# Sequence Variation in a Nanobody Designed Against an MmgE/PrpD Family Protein

The target is a bacterial MmgE/PrpD family protein, or possibly one domain of it: MAYELELLEAKIPEPFNGSLKLGINHSGKQAATLDLTWTKENFTAQFNGFGPGMPEPAHPTHFIKAAIDAINTNKQSPNESVENVFARLSPSFEI

The starting binder is a 124-residue nanobody (VHH): QWQLVESGGGLVQAGGSLRLSCTASGRDLSLSNTGWYRQTAGNEREWVAYINLLGSAEYADSVKGRFTISRDNAKNTVYLQMNSLKPEDTAVYYCAARALTFGGSVPAGTPRSWGQGTPVTVSS

Modelled complex:
Amino acid sequence: MAYELELLEAKIPEPFNGSLKLGINHSGKQAATLDLTWTKENFTAQFNGFGPGMPEPAHPTHFIKAAIDAINTNKQSPNESVENVFARLSPSFEI
Amino acid sequence: QWQLVESGGGLVQAGGSLRLSCTASGRDLSLSNTGWYRQTAGNEREWVAYINLLGSAEYADSVKGRFTISRDNAKNTVYLQMNSLKPEDTAVYYCAARALTFGGSVPAGTPRSWGQGTPVTVSS
Repeated sequence: MAYELELLEAKIPEPFNGSLKLGINHSGKQAATLDLTWTKENFTAQFNGFGPGMPEPAHPTHFIKAAIDAINTNKQSPNESVENVFARLSPSFEI
Repeated sequence: QWQLVESGGGLVQAGGSLRLSCTASGRDLSLSNTGWYRQTAGNEREWVAYINLLGSAEYADSVKGRFTISRDNAKNTVYLQMNSLKPEDTAVYYCAARALTFGGSVPAGTPRSWGQGTPVTVSS
């Protein structure tokens, strides 16, 4: 199943403390969101809005990894901000 | 369950370089808070470097400009490249990670996993 990401919000004041809110689209239908938050100690994820038209992933950790990898592989340099990546394209992946 | 294994330590002269590796089994380091720490005898572990999910890094002031943390997701491995080593860098080096949590809270008592450590000695 193929997914496209949308940047809804990024708050990354420093590398070890930040949050992302990502929109998740499939074939232009039904939006779900993925909320990511991290500190030095913790990395937390929350899915919202999945339903019959876009079921929740059977393997949520694989899904999150694929989403993050899609962002990172589209960086033109290691230091490119996530905002700049999303300004150029919508990262996508298949699972 | 899951394990972290550090490697790459050894004896090196001041000014030299070493690359440490931290390989995980059972869990995905790209979805973990991963960092390097070091410890000398009689002292608490000192934070050295951290890498986040977006590949961005932060360093302790004492190592900035000399150490570089990186991650290879295909090998489930985090690296610490240590250049321009000083005798003060002599320590046992540990990687540490904590599993991803769902639902916005960390369960009480979820331990941070540590490896066994890899000793680094920098001689003058």

Numbering is sequential along each chain and follows no antibody scheme. The target site comprises strand residues (L20, L36, W38 and N42 to Q46), a helical face (including P60, T61, I64, K65, I68 and N72) and loop residues such as P15, F16, K40, E41 and K75. In the starting binder, CDR1 meets the helical face and E41, CDR2 covers the region around P15 and W38, and CDR3 pairs with the backbone of F43 and A45.

All structures and effects described here are computed from predicted complexes and their interfaces, and none is measured. Each variant is made from and compared with the parent, the best design up to that point.

## 1. N52W/A57I

With the parent as the baseline, N52W/A57I greatly lowers predicted affinity. In the parent's CDR2, N52 hydrogen-bonds to the backbone of target P15, a residue that A57 only grazes. The variant cannot be placed reliably on the target, so its contacts are unknown. Tryptophan may be too bulky at position 52, although the mutations cannot be judged separately.

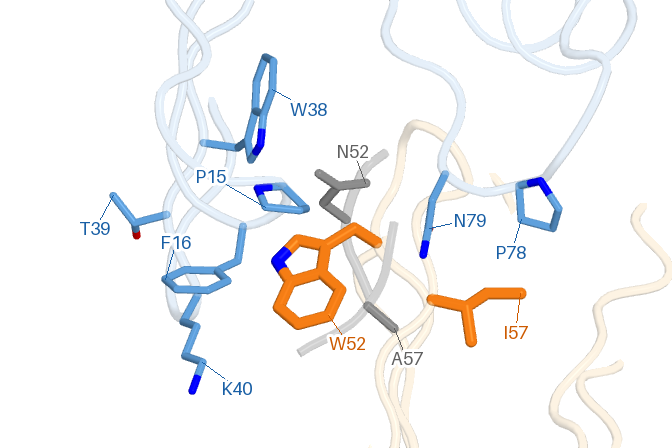
N52W/A57I near target P15, F16 and W38, with old side chains in gray, new ones in orange and target residues in blue. Only one of the repeated predictions is pictured each time, with dashes for its possible hydrogen bonds; the discussion ignores those that don't recur across predictions.

## 2. R112L

The predicted effect of R112L on binding is neutral. Binder R112, in CDR3, forms a salt bridge with target E41, whereas leucine merely brushes target K40. The ion pair appears dispensable, perhaps because binder R98 also pairs with E41. The parent is retained.

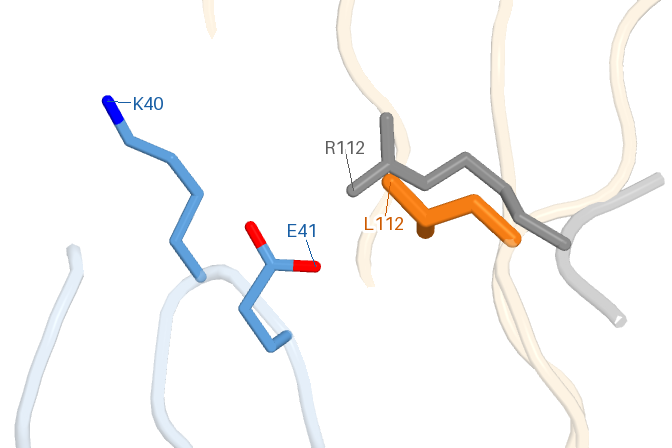
R112L beside target K40 and E41.

## 3. L31W/L54Y

The variant L31W/L54Y is computed to be strongly destabilizing for binding. Binder L31, in CDR1, lies against target I64 and K65, while L54, in CDR2, rests on target L20 and W38 and hydrogen-bonds through its backbone to K75. No dependable complex emerges for the variant. One or both aromatic rings may exceed the space that leucine occupies.

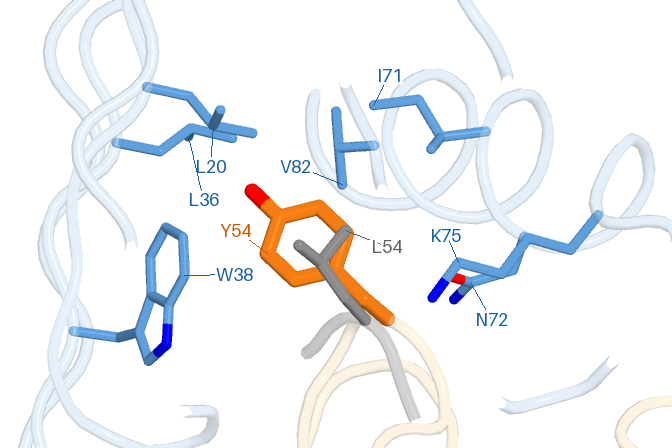
L54Y among target L20, W38, K75 and V82.

## 4. N52F/G103N

With N52F/G103N, modelled target engagement is reduced relative to the parent. Phenylalanine cannot reproduce the side-chain hydrogen bond from binder N52 to target P15. Binder G103 pairs with the backbone of target A45, possibly in a geometry easier for glycine than for asparagine. Either could explain the loss, but the variant's placement is uncertain.

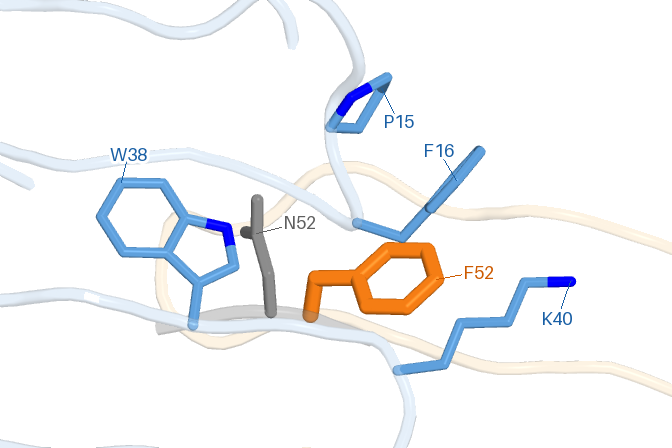
N52F near target P15, F16, W38 and K40.

## 5. Y50W

Against the parent, Y50W lowers predicted affinity. Binder Y50, in CDR2, sits against the target loop residues F16 and K40, and the new contacts cannot be assigned with confidence. Aromatic character alone seems insufficient here, perhaps because the broader indole fits poorly where tyrosine lies.

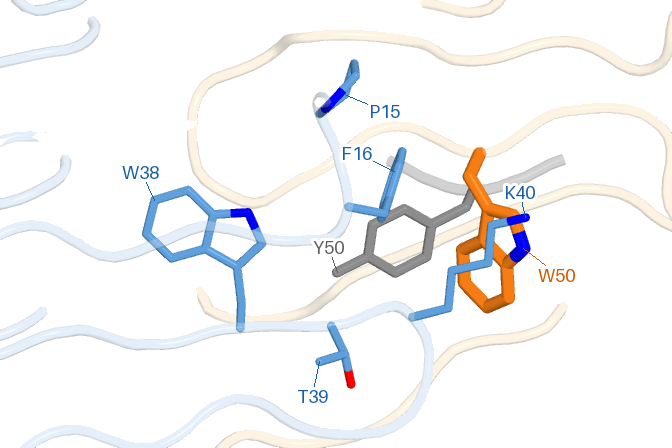
Y50W alongside target P15, F16 and K40.

## 6. N33P/N52S

The expected effect of N33P/N52S is unfavorable for binding. Binder N33 contacts target E41 and hydrogen-bonds to its backbone, while N52 bonds to the backbone of target P15. Proline has no hydrogen-bond donor and restricts the chain, and serine has less reach than asparagine. Without a reliable model of the variant, both explanations remain conjectural.

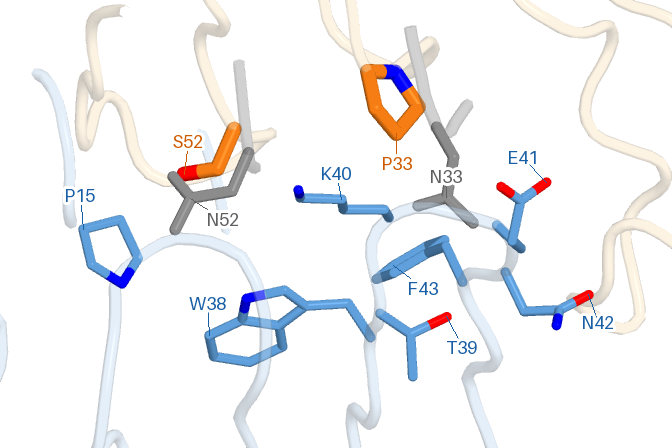
N33P/N52S with target P15, W38, E41 and F43.

## 7. R98Y/T101D

The variant R98Y/T101D is computed to be neutral for binding. Binder position 98 exchanges a salt bridge with target E41 and a hydrogen bond to N42 for packing against K40 and E41 and hydrogen bonds to their backbone. Binder D101 loses threonine's bond to target T44 but preserves the backbone pairing with F43 and A45, and binder L54 gains contact with target V82. Gains and losses may balance, and neither mutation is kept.

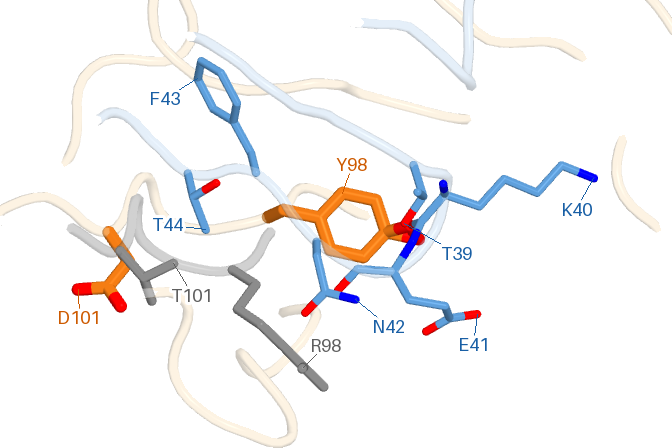
R98Y/T101D along target residues T39 to T44.

## 8. L100F

Predicted engagement of the target falls with L100F. Binder L100 lies across target F43, T44 and A45, the strand with which CDR3 pairs. The variant's binding mode is unresolved, but a larger, rigid ring could plausibly push CDR3 away from that strand.

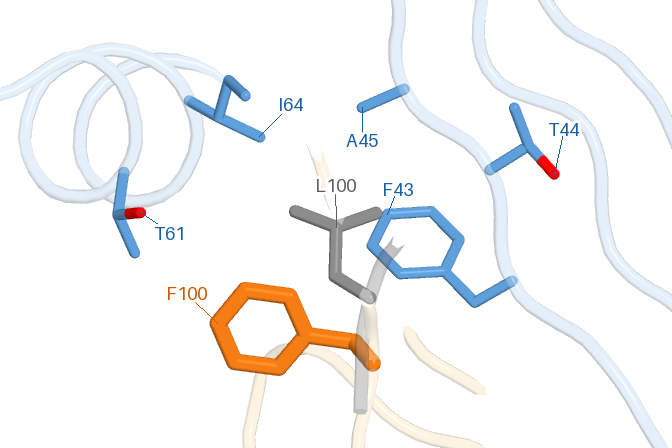
L100F near target F43, T44, A45 and I64.

## 9. L54S

Relative to the parent, L54S sharply lowers predicted affinity. Serine is too small and polar to reproduce leucine's packing against target L20 and W38, and the variant finds no well-defined position on the target. Since the mutation stands alone, it suggests that hydrophobic bulk at binder position 54 is a major support of the interface.

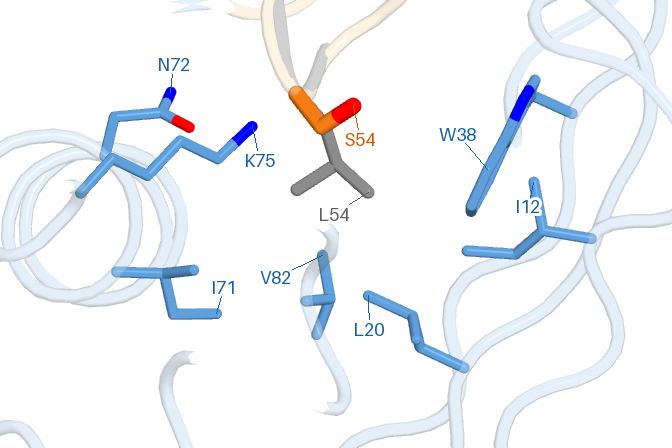
L54S among target I12, L20, W38 and V82.

## 10. L54I/R98Y

The modelled effect of L54I/R98Y is highly unfavorable for binding. The parent's contacts, from L54 to target L20 and W38 and from R98 to target E41 and N42, cannot be traced reliably in the variant. R98Y is tolerated alongside T101D in variant 7, so suspicion falls on L54I. Isoleucine branches closer to the backbone than leucine, and shape may matter here as well as hydrophobicity.

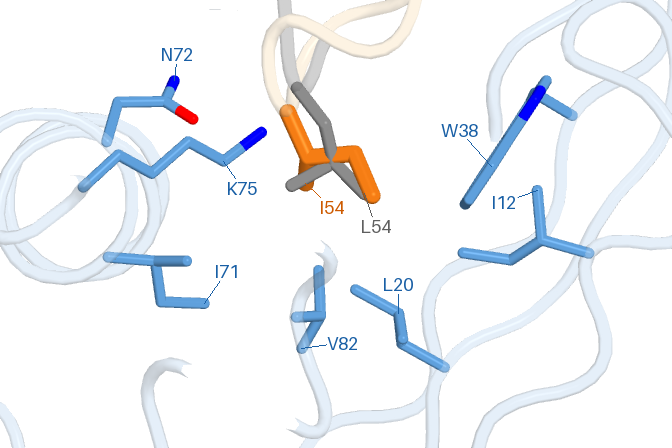
L54I with target L20, W38, K75 and V82.

## 11. L31T/A57Y

The variant L31T/A57Y is predicted to destabilize binding. Threonine offers less nonpolar surface than binder L31 presents to target I64 and K65, and tyrosine adds bulk where binder A57 scarcely reaches target P15. The complex is too uncertain to show which change matters. The starting design remains the parent.

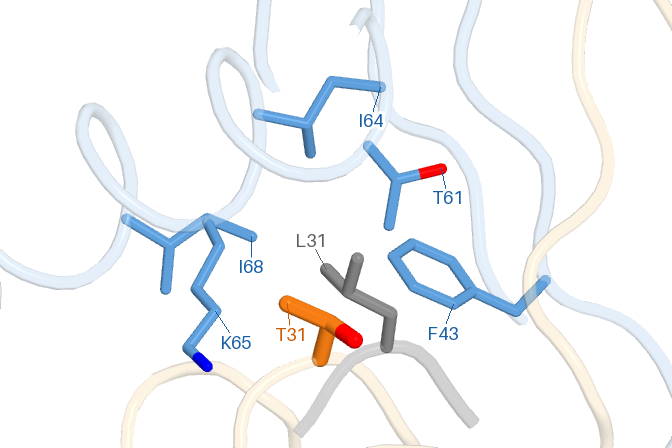
L31T facing target I64, K65 and I68.

## 12. L53F

With L53F, predicted target engagement is greatly improved over the parent. Binder L53, in CDR2, contacts target W38, F43 and I68 and hydrogen-bonds through its backbone to N72. Phenylalanine preserves these interactions and also reaches target L36, while the neighbouring binder L54 gains contact with target V82. The ring probably fills this hydrophobic, partly aromatic pocket between strands and helix more completely. L53F is carried forward.

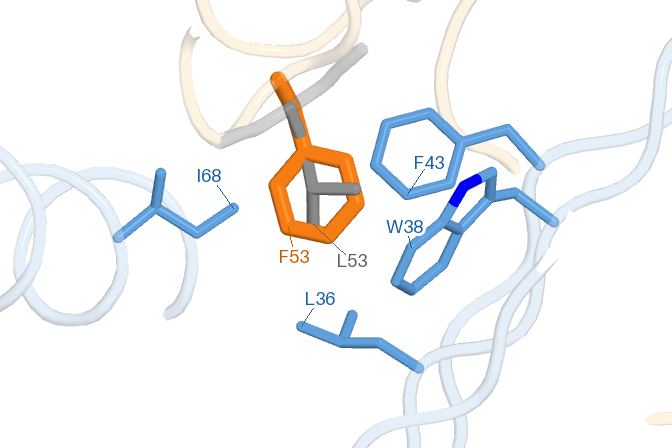
L53F among target L36, W38, F43 and I68.

## 13. T101R/F102I

Taking the new parent as the baseline, T101R/F102I raises predicted affinity. Binder R101 maintains the backbone pairing with target F43 and A45, although it loses the side-chain bond that threonine makes to the F43 backbone in this parent. Binder I102 stays against target P60, T61 and I64 but gives up A45, and the salt bridge from binder R112 to target E41 disappears. These losses do not explain the gain, though isoleucine may suit the helical surface better. Both mutations are carried forward.

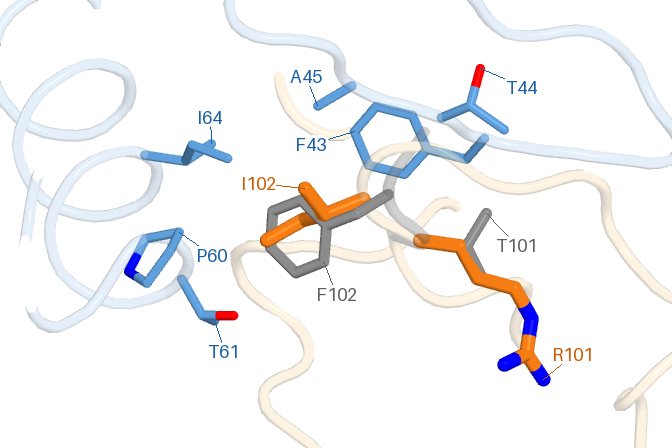
T101R/F102I with target F43, A45, P60, T61 and I64.

## 14. A108G

The computed effect of A108G is favorable for binding. Neither residue at this CDR3 position makes a persistent contact with the target. Elsewhere, binder L31 gains packing against target I68, and binder R98 against target N42 and F43. Target K65 loses a salt bridge from binder D28 and a hydrogen bond from binder S30, and target E41 loses its salt bridge from R98. The benefit is presumably indirect, with glycine letting the loop settle differently. A108G joins the parent.

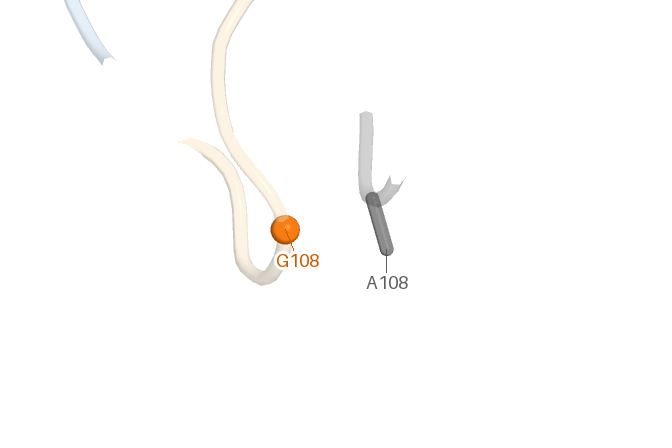
A108G, with no target residue close enough to be drawn.

## 15. G109E/T110G

The variant G109E/T110G is predicted to be severely destabilizing for binding. In this parent, T110 rests against target N42 and hydrogen-bonds to E41, N42 and F43, whereas glycine holds no lasting contact. Binder position 109 only skims target E41 and N42, before and after. The polar interactions lost with A108G return, but others go, including binder L31 against target I68 and framework W47 against target F16. Loss of the threonine anchor is the likelier cause, although placing glutamate near target E41 may contribute.

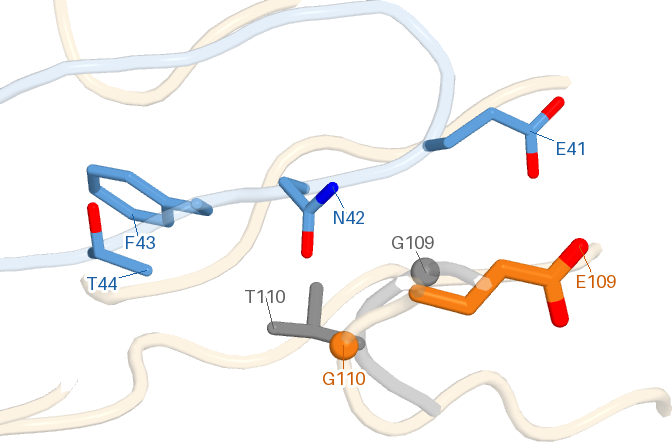
G109E/T110G beside target E41, N42 and F43.

## 16. R101T

After the reversion R101T, modelled engagement is comparable to that of the parent. Both residues pair with the backbone of target F43 and A45, and losses elsewhere, including binder L54 against target L20 and binder I102 against target T61, carry no clear cost. Position 101 therefore seems to act mainly through its backbone, which points to F102I as the likelier source of the gain in variant 13. The parent keeps R101.

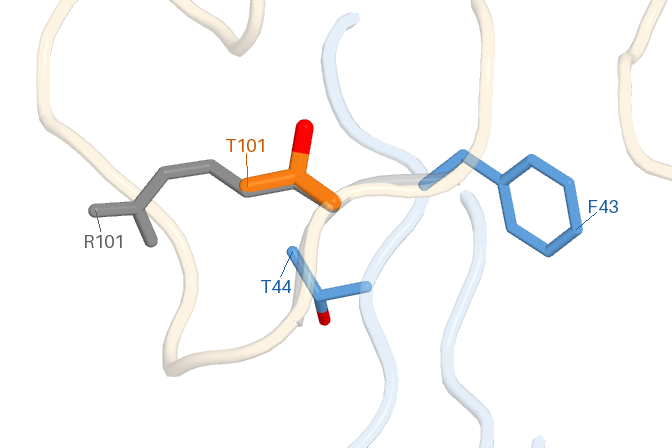
R101T next to target F43 and T44.

## 17. N52L

Compared with the parent, N52L lowers expected affinity. Leucine contacts target W38 but cannot make asparagine's hydrogen bond to the backbone of target P15. Binder Y50 and S56 also lose contact with P15, while the backbone of binder A57 gains a bond to target N79. Because the two side chains are similar in size, the result suggests that asparagine's polar bond helps seat CDR2 on this loop.

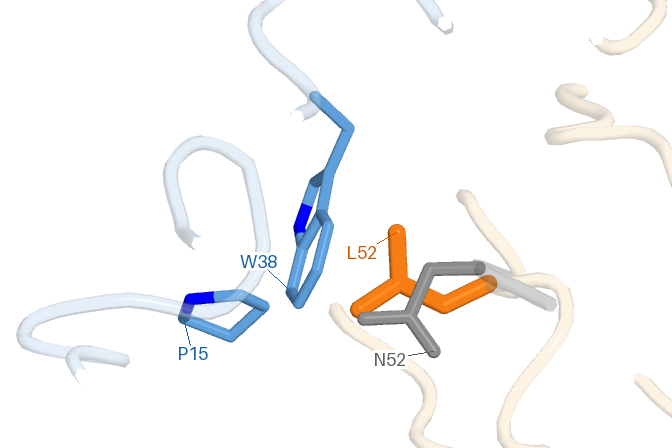
N52L with target P15 and W38.

## 18. S30Y/L31Y

The predicted effect of S30Y/L31Y is unfavorable for binding. Binder S30 makes only glancing contact with the target helix, whereas Y30 lies against target D69 and N72 and hydrogen-bonds to both. Binder Y31 preserves leucine's contacts with target K65 and I68. However, binder D28 parts from target K65, and binder L54 from target L20. Accommodating the rings may shift the binder enough to outweigh the new bonds, and neither mutation is kept.

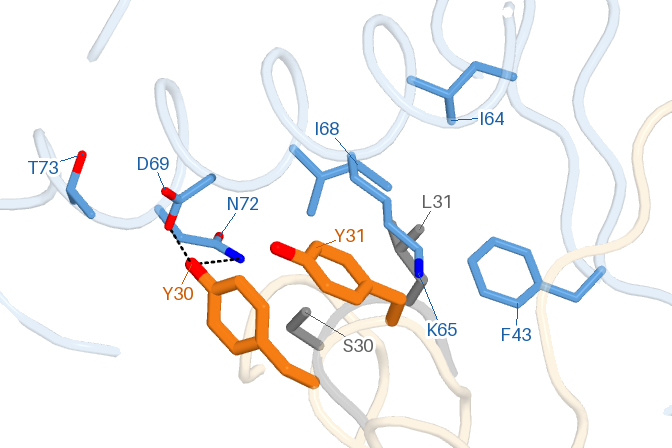
S30Y/L31Y facing target K65, I68, D69 and N72.

## The resulting design and the preferences of the target

The best design overall carries L53F/T101R/F102I/A108G: QWQLVESGGGLVQAGGSLRLSCTASGRDLSLSNTGWYRQTAGNEREWVAYINFLGSAEYADSVKGRFTISRDNAKNTVYLQMNSLKPEDTAVYYCAARALRIGGSVPGGTPRSWGQGTPVTVSS

It is predicted to bind far better than the starting design, and its interface is modelled with confidence.

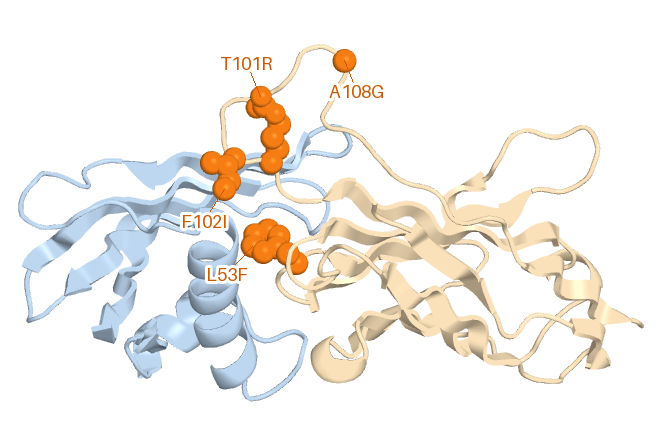
The whole final complex, with the target in pale blue, the binder in pale orange and side chains that differ from the start as orange spheres.

The predictions favor a closely fitted hydrophobic centre in CDR2, with phenylalanine at binder position 53 against target W38, F43 and I68, and leucine at 54 against target L20, W38 and V82. Beside it, they prefer tyrosine to tryptophan at 50, and asparagine at 52 to bond with the backbone of target P15. Every variant replacing binder N52 or L54 fares worse, although most also carry a second mutation.

In CDR3, they favor preserving the backbone pairing of positions 101 and 103 with target F43 and A45, supported by leucine at 100 and probably isoleucine at 102. Glycine is preferred at 108, and threonine at 110 appears to anchor the loop along target E41 to F43. The side chain at 101 is comparatively free, and the salt bridges to target E41 and K65 seem expendable.

The changes to avoid are a small polar residue at binder position 54, a nonpolar one at 52, larger rings at 50 or 100 and, on the evidence of paired mutations only, aromatic bulk at 30 and 31 or glycine at 110. Across this site, the predictions reward side-chain fit and hydrogen bonds to the target backbone more consistently than added size or charge pairing.